# Substitutions in a minibinder against ribosomal protein uL23

The target is large ribosomal subunit protein uL23 from Candidatus Micrarchaeota.

Target sequence: MSILMYPIGTEKAITEISKDNMITYVVDLDSTKYEIKKEFEKQFNVKVDKVRVINTPKNKKHAFIKLKKEFNASDVAMKLKLV

Starting binder sequence: SEHYRRLKEIKRRVLDIVKDKPKSYAKAIEYGGRNYKSDLELGKGYEEALEYILDNYGDDFSDRDRHRLKKLYDRTDDIIDELEQ

Predicted complex (target, then binder):
Amino acid sequence: MSILMYPIGTEKAITEISKDNMITYVVDLDSTKYEIKKEFEKQFNVKVDKVRVINTPKNKKHAFIKLKKEFNASDVAMKLKLV
Amino acid sequence: SEHYRRLKEIKRRVLDIVKDKPKSYAKAIEYGGRNYKSDLELGKGYEEALEYILDNYGDDFSDRDRHRLKKLYDRTDDIIDELEQ
Repeated sequence: MSILMYPIGTEKAITEISKDNMITYVVDLDSTKYEIKKEFEKQFNVKVDKVRVINTPKNKKHAFIKLKKEFNASDVAMKLKLV
Repeated sequence: SEHYRRLKEIKRRVLDIVKDKPKSYAKAIEYGGRNYKSDLELGKGYEEALEYILDNYGDDFSDRDRHRLKKLYDRTDDIIDELEQ
């Protein structure tokens, strides 16, 4: 099963792209922060600074993926058609 | 401190997982913890060591032990988050 399922494009998540250099993703429930970081770096050819995760009441896992300063989350968001 | 005790336990578990591997694996985690000045610096050192082991030697482990190392990475990162609050 793919670790990165689909990006979240809510108004809050879109604001965080430019404000926090961050992409928000729905990820596989059984994935680890390490796996999410490596898969995101591989798929988008970027370096990740930090992954934070939450499990939602609907039994989904959301990942908040902050990129290193050398990389621009807005560029990734354009590839994902979020902007 | 509680954070130091948790980090020490993480190190012990890493050493247990790598005990039958070349000594360089254990040295990675020992080196990551050298000369730390704070629990935060120790946590960052252990996180780097876990990432290094997983990135460079992950295929040397069973699926179970590789998963255990990934969980220890996540646990270490959680401790770093708490220390940065």

All structures and binding outcomes here come from computational prediction, not measurement.

## 1. Tyrosine 73 to glutamine

In the starting design, the first baseline, Tyr73 on binder helix 4 rests against target Lys33 and Tyr34. With glutamine there, predicted binding is much weaker. Gln73 only grazes Tyr34, and binder Asp74 loses its hydrogen bond to that residue's backbone. The ring probably supplies a broad packing surface that a flexible polar side chain cannot.

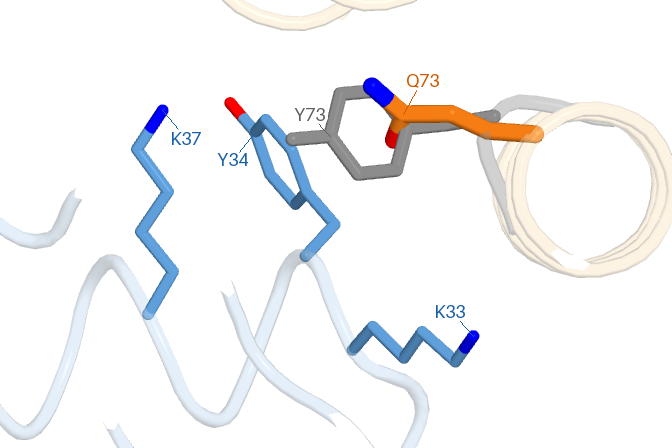
Tyrosine 73 to glutamine near target Lys33, Tyr34 and Lys37, with the old side chain gray, the new one orange and target residues blue. Here and below, any dashes link polar atoms that lie close in one sampled model; the discussion ignores those that don't recur across predictions.

## 2. Leucine 54 to glutamine and tyrosine 73 to leucine

Binder Leu54, on helix 3, lies against target Tyr34, while binder Tyr73 meets both Tyr34 and Lys33. The double substitution is predicted to impair binding severely. The variant cannot be placed reliably on the target. Poorer nonpolar packing around Tyr34 is plausible, but neither substitution can be blamed alone.

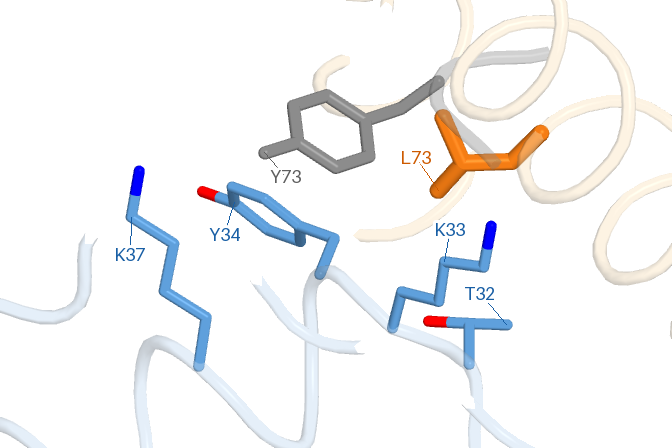
Tyrosine 73 to leucine, with target Thr32, Lys33, Tyr34 and Lys37.

## 3. Glutamate 51 to aspartate and aspartate 55 to tryptophan

On binder helix 3, Glu51 forms salt bridges with target Lys37 and Lys38, and Asp55 pairs with Lys38 and hydrogen-bonds to target Tyr34. This variant underperforms badly in silico. Asp51 keeps the Lys38 bridge and gains packing and a hydrogen bond with Tyr34, but loses Lys37; Trp55 merely brushes Tyr34. Reduced charge pairing with the lysines may explain the loss.

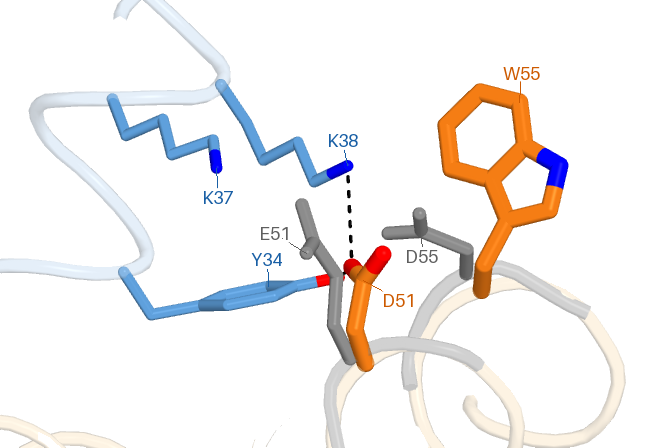
Glutamate 51 to aspartate and aspartate 55 to tryptophan, with target Tyr34, Lys37 and Lys38.

## 4. Leucine 54 to tyrosine and aspartate 78 to leucine

Binder Leu54 contacts target Tyr34, and Asp78, on binder helix 4, forms a salt bridge with target Lys33. The modelled interface deteriorates sharply, and no dependable arrangement of the complex emerges. The larger ring may crowd Tyr34, and leucine cannot pair with a charge, though the two effects are not separated.

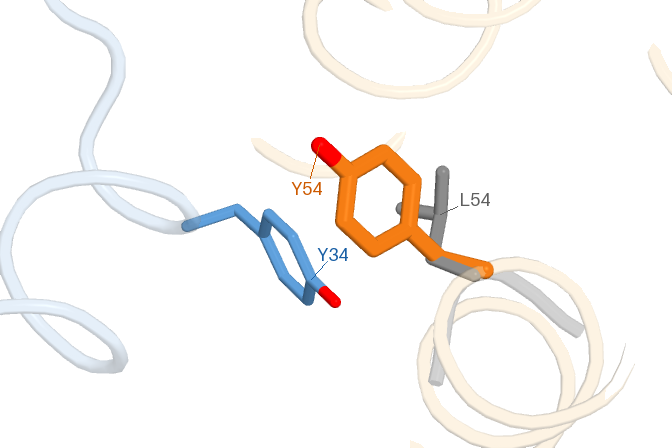
Leucine 54 to tyrosine beside target Tyr34, with the variant laid onto the baseline's pose.

## 5. Glutamate 51 to aspartate and aspartate 55 to proline

These binder acids together engage target Tyr34, Lys37 and Lys38. Replacing them is predicted to be very harmful, and the binder's placement becomes uncertain. Proline removes a charge and may distort helix 3, while aspartate shortens the reach of position 51; either could contribute.

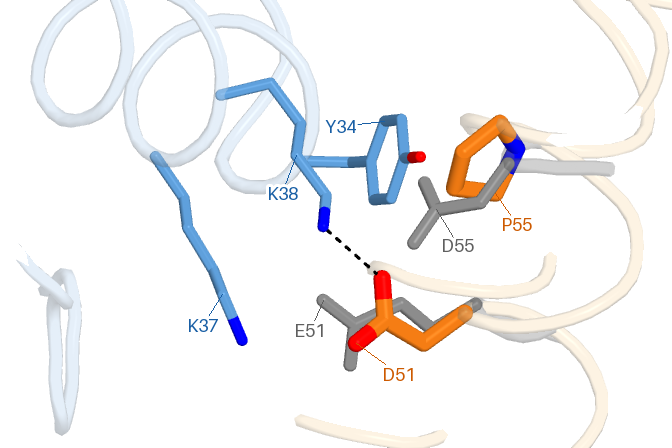
Glutamate 51 to aspartate and aspartate 55 to proline, with target Tyr34, Lys37 and Lys38.

## 6. Aspartate 77 to glutamate and aspartate 78 to tryptophan

On binder helix 4, Asp77 packs and forms salt bridges with target Lys33 and Lys50, and Asp78 also pairs with Lys33. Predicted binding is far weaker for this variant. Both new side chains make only glancing contact, although binder Glu84 gains a bridge to Lys50. Breaking up the acidic cluster around Lys33 is the likely cost.

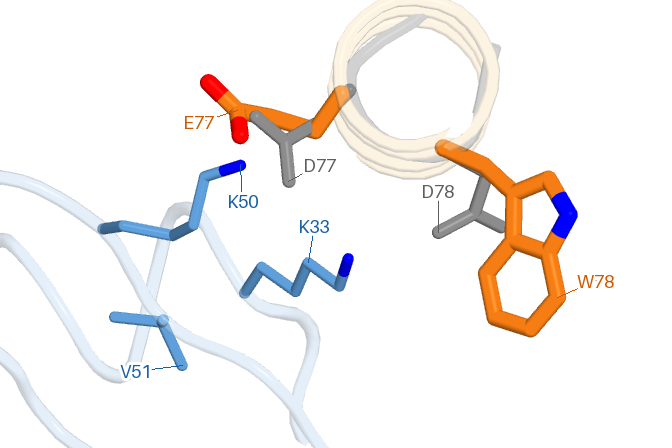
Aspartate 77 to glutamate and aspartate 78 to tryptophan, with target Lys33, Lys50 and Val51.

## 7. Aspartate 77 to glutamate

Here binder Asp77, the partner of target Lys33 and Lys50, changes alone. The substitution is predicted to impair binding greatly. Glu77 still lies against Lys33 but forms neither salt bridge, and binder Tyr73 loses its Lys33 contact. A new bridge from binder Glu84 to Lys50 does not compensate. Since the charge is unchanged, the extra length appears to be the problem.

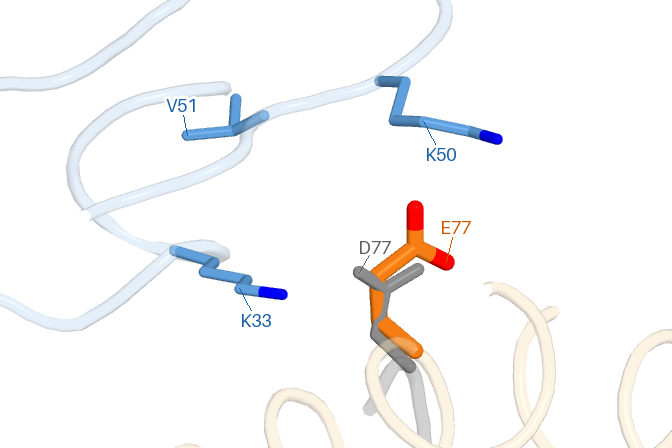
Aspartate 77 to glutamate, with target Lys33, Lys50 and Val51.

## 8. Tyrosine 73 to isoleucine

The binder ring that meets target Lys33 and Tyr34 becomes a branched aliphatic group. The modelled interface deteriorates markedly. Ile73 reaches only Tyr34, binder Asp74 loses its hydrogen bond to the Tyr34 backbone, and binder Glu51 trades target Lys38 for Tyr34. As glutamine also disturbs these neighbours, the ring's shape probably helps seat both helices in a way that hydrophobicity alone cannot.

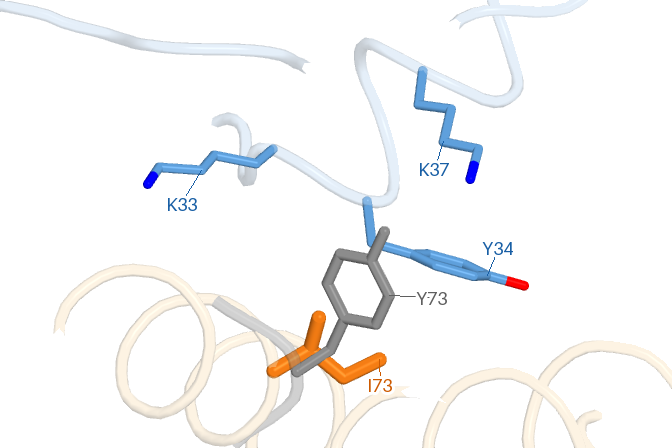
Tyrosine 73 to isoleucine, with target Lys33, Tyr34 and Lys37.

## 9. Histidine 67 to arginine

His67, on binder helix 4, has no lasting contact with the target. Arginine is predicted to improve binding, and this variant becomes the baseline. Arg67 forms a salt bridge with target Glu35 and a hydrogen bond to the backbone of target Asp30. Its long, positively charged side chain seems to extend the interface to partners beyond histidine's reach.

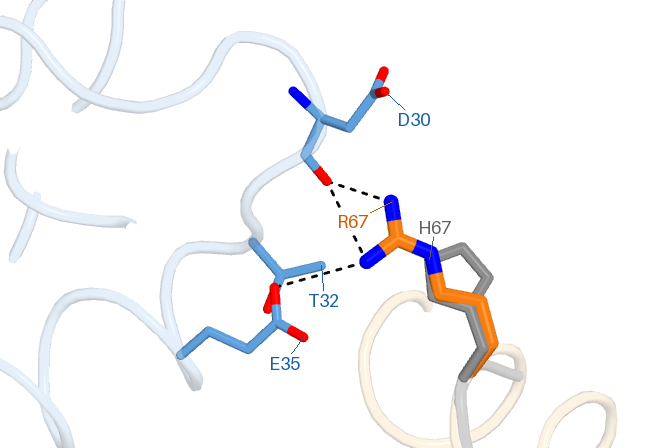
Histidine 67 to arginine, with target Asp30, Thr32 and Glu35.

## 10. Glutamate 51 to glutamine

Binder Glu51 pairs with target Lys37 and Lys38 and lies along the latter. The glutamine variant underperforms the new baseline in silico. Gln51 only skims target Tyr34 and Lys37. Because glutamine is nearly the same size as glutamate, the result suggests that the negative charge matters here.

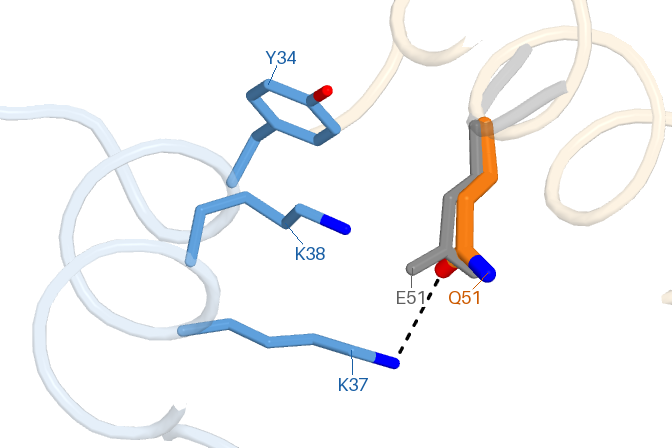
Glutamate 51 to glutamine, with target Tyr34, Lys37 and Lys38.

## 11. Aspartate 55 to tryptophan and glutamate 84 to leucine

Binder Asp55 bonds with target Tyr34 and Lys38, whereas Glu84, at the end of binder helix 4, hardly reaches target Lys50. Together the substitutions are predicted to be highly harmful. The complex is too uncertain for contacts to be read. Every variant lacking Asp55 has fared poorly, which hints that it matters, but each carries a second change.

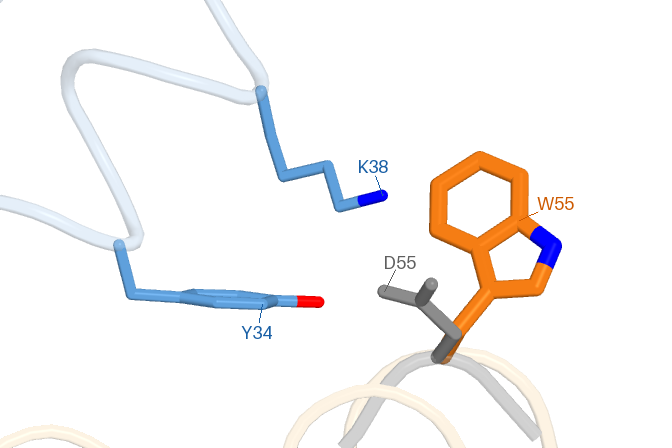
Aspartate 55 to tryptophan, with target Tyr34 and Lys38.

## 12. Asparagine 35 to aspartate

Binder Asn35 sits in a loop and makes no consistent target contact. The substitution is predicted to be harmless but brings no gain, so it is not kept. Asp35 likewise has no steady partner on the target, and its charge is probably too distant to matter.

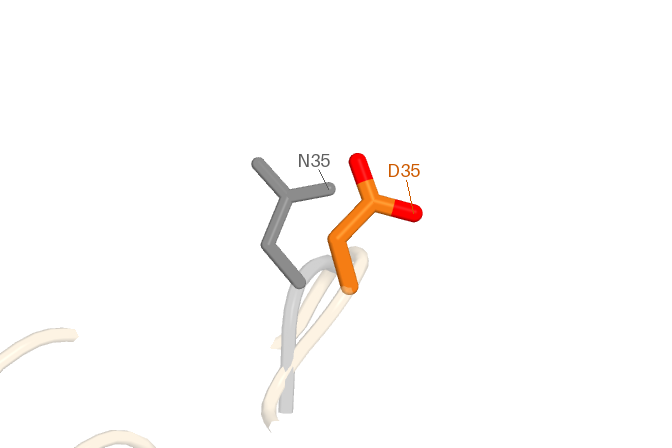
Asparagine 35 to aspartate, with no target residue close enough to draw.

## 13. Lysine 11 to tyrosine and isoleucine 29 to glutamate

Neither Lys11, on binder helix 1, nor Ile29, on binder helix 2, holds a contact with the target. Predicted binding is much stronger, and both substitutions join Arg67 in the baseline. The new residues make no stable target contact either, so contacts do not explain the gain. An effect on the binder's fold or a more negative overall charge is possible, and neither substitution can be credited alone.

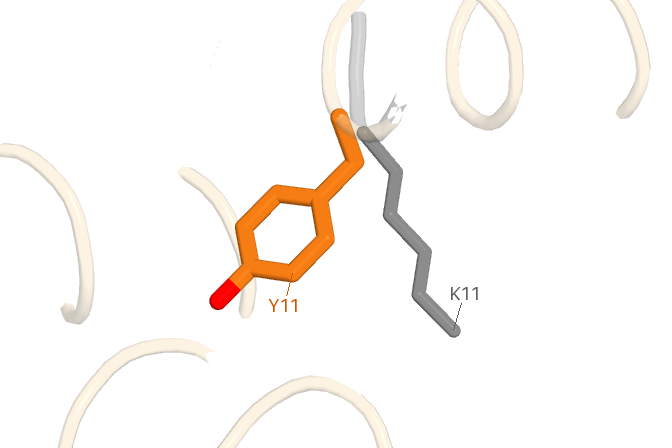
Lysine 11 to tyrosine, with no target residue near enough to show.

## 14. Glutamate 51 to tyrosine

An aromatic ring replaces the binder acid that bridges target Lys37 and Lys38. The variant underperforms by a wide margin in silico. Tyr51 lies against target Tyr34 and both lysines and hydrogen-bonds to target Glu41, while binder Asp55 loses its bond to Tyr34. Broader packing apparently cannot replace the salt bridges, in line with the glutamine result.

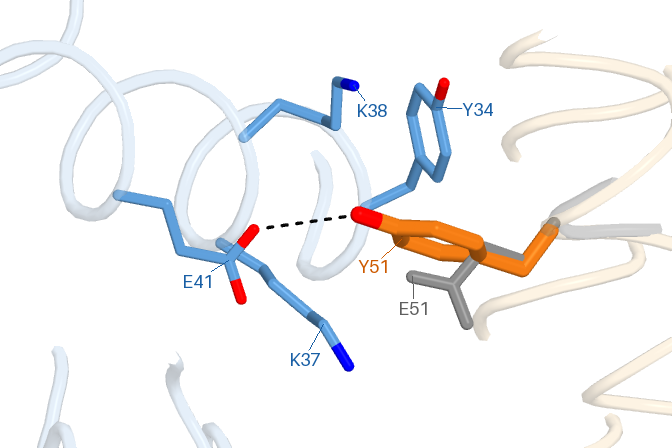
Glutamate 51 to tyrosine, with target Tyr34, Lys37, Lys38 and Glu41.

## 15. Aspartate 77 to serine

In this baseline, binder Asp77 rests on target Lys33 and pairs with it and Lys50. Predicted binding is about the same with serine, and the baseline keeps aspartate. Ser77 retains the packing and hydrogen-bonds to both lysines, with a backbone hydrogen bond to Lys50 too, while binder Asp81 gains packing against target Arg52. Set beside the glutamate result, this suggests that being short and polar matters more here than charge.

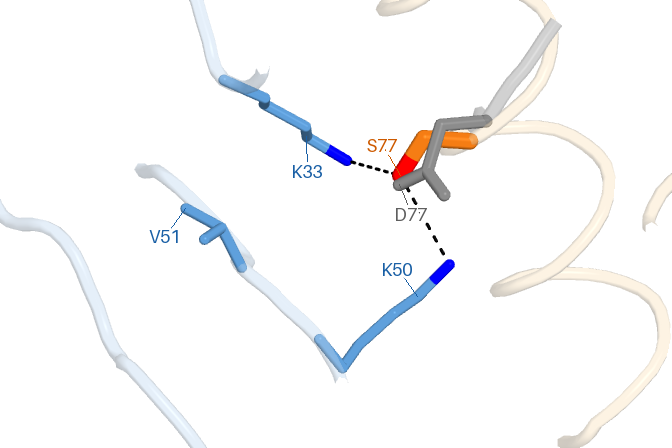
Aspartate 77 to serine, with target Lys33, Lys50 and Val51.

## 16. Aspartate 78 to histidine

Binder Asp78 contributes a salt bridge to target Lys33. Histidine in its place is predicted to impair binding. His78 makes only marginal contact with the lysine, probably because a largely neutral ring lacks the carboxylate's attraction to a positive charge.

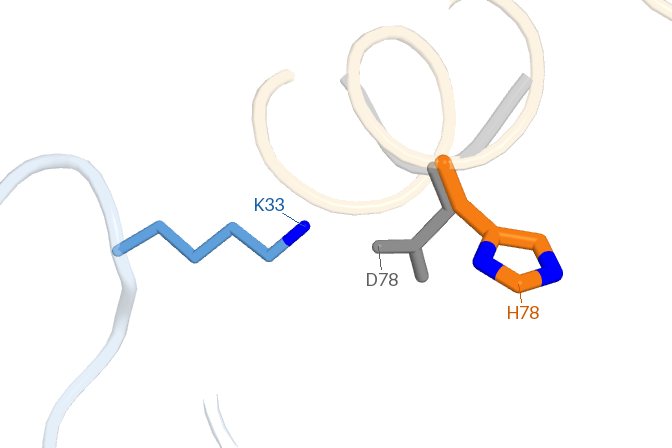
Aspartate 78 to histidine, with target Lys33.

## 17. Aspartate 74 to histidine

Asp74, on binder helix 4, sits against target Thr32 and Lys33 and hydrogen-bonds to the backbone of Lys33 and Tyr34. With histidine, the modelled interface deteriorates severely, leaving no trustworthy placement. A small carboxylate suits the exposed amide groups at the start of a target helix, and a bulkier ring probably cannot reproduce that fit.

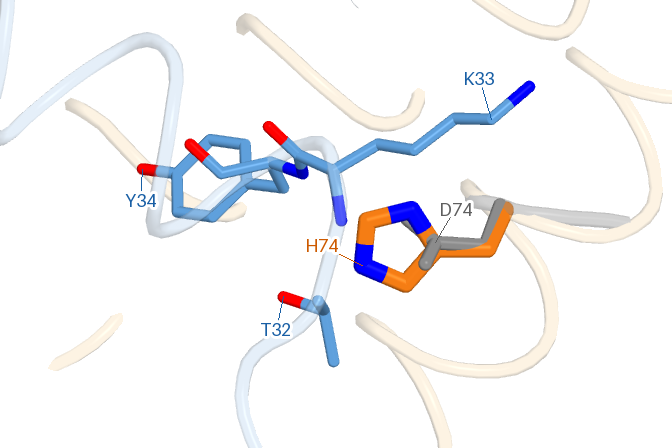
Aspartate 74 to histidine, laid onto the baseline's pose, with target Thr32, Lys33 and Tyr34.

## 18. Arginine 67 to aspartate and tyrosine 73 to valine

Binder Arg67 engages target Asp30 and Glu35, and binder Tyr73 covers target Lys33 and Tyr34. Predicted binding is far weaker after this pair of changes. Asp67 holds no target contact, perhaps repelled by Glu35, and Val73 scarcely meets Tyr34. As with isoleucine at 73, binder Glu51 leaves target Lys38 and binder Asp74 loses its Tyr34 backbone bond. Both substitutions probably contribute.

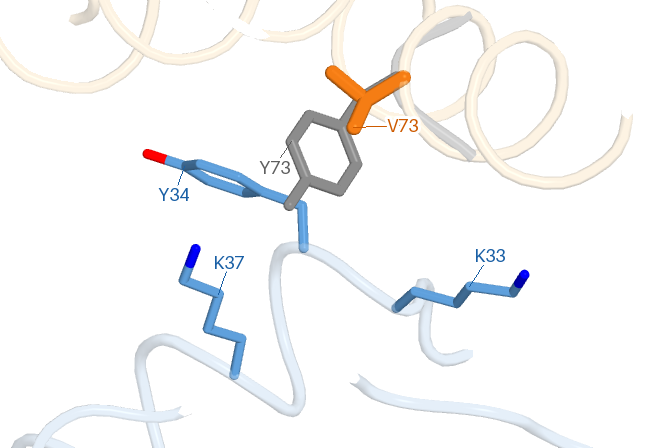
Tyrosine 73 to valine, with target Lys33, Tyr34 and Lys37.

## 19. Aspartate 74 to tryptophan and aspartate 78 to glutamine

Binder Asp74 bonds to the target backbone at Lys33 and Tyr34, and binder Asp78 pairs with the Lys33 side chain. The combination is predicted to be very harmful, and the modelled complex is unreliable. The histidine variants at these positions suggest two causes, excess bulk at 74 and lost charge at 78.

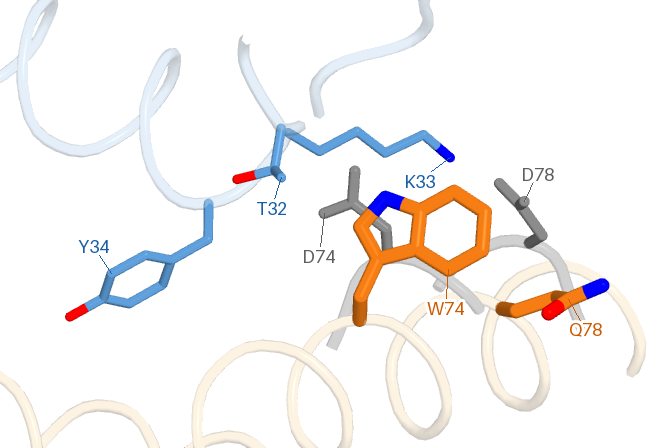
Aspartate 74 to tryptophan and aspartate 78 to glutamine, with target Thr32, Lys33 and Tyr34.

## The final design and what the target wants

The best design is variant 13, which carries lysine 11 to tyrosine, isoleucine 29 to glutamate and histidine 67 to arginine. It far outperforms the starting design in silico, and its interface is predicted with confidence.

Final binder sequence: SEHYRRLKEIYRRVLDIVKDKPKSYAKAEEYGGRNYKSDLELGKGYEEALEYILDNYGDDFSDRDRRRLKKLYDRTDDIIDELEQ

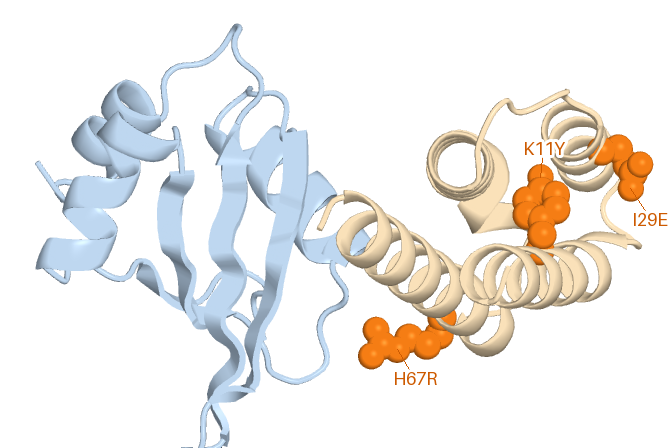
The whole final complex, with the target pale blue, the binder pale orange and side chains that differ from the start as orange spheres.

The predictions favor a binder whose helices 3 and 4 pack around target Tyr34 and offer acids to the surrounding basic residues. Binder Leu54 and Tyr73 supply nonpolar packing, and the ring at 73 is preferred over every smaller replacement tried. Binder Asp74 appears to anchor the target backbone at Lys33 and Tyr34.

On binder helix 3, the predictions favor glutamate at 51 for target Lys37 and Lys38, and probably aspartate at 55. On helix 4, they favor aspartate at 78 for target Lys33, a short polar residue such as aspartate or serine at 77, and arginine at 67 for target Asp30 and Glu35. Binder Lys70 also pairs with Glu35, and binder Asp81 with target Lys33, Lys50 and Arg52, though neither position is varied. Away from the interface, binder Tyr11 and Glu29 are favored as a pair, for reasons that remain unclear.

The predictions argue against removing the charge at 51 or 78, lengthening residue 77, placing a ring at 74 or giving up the ring at 73.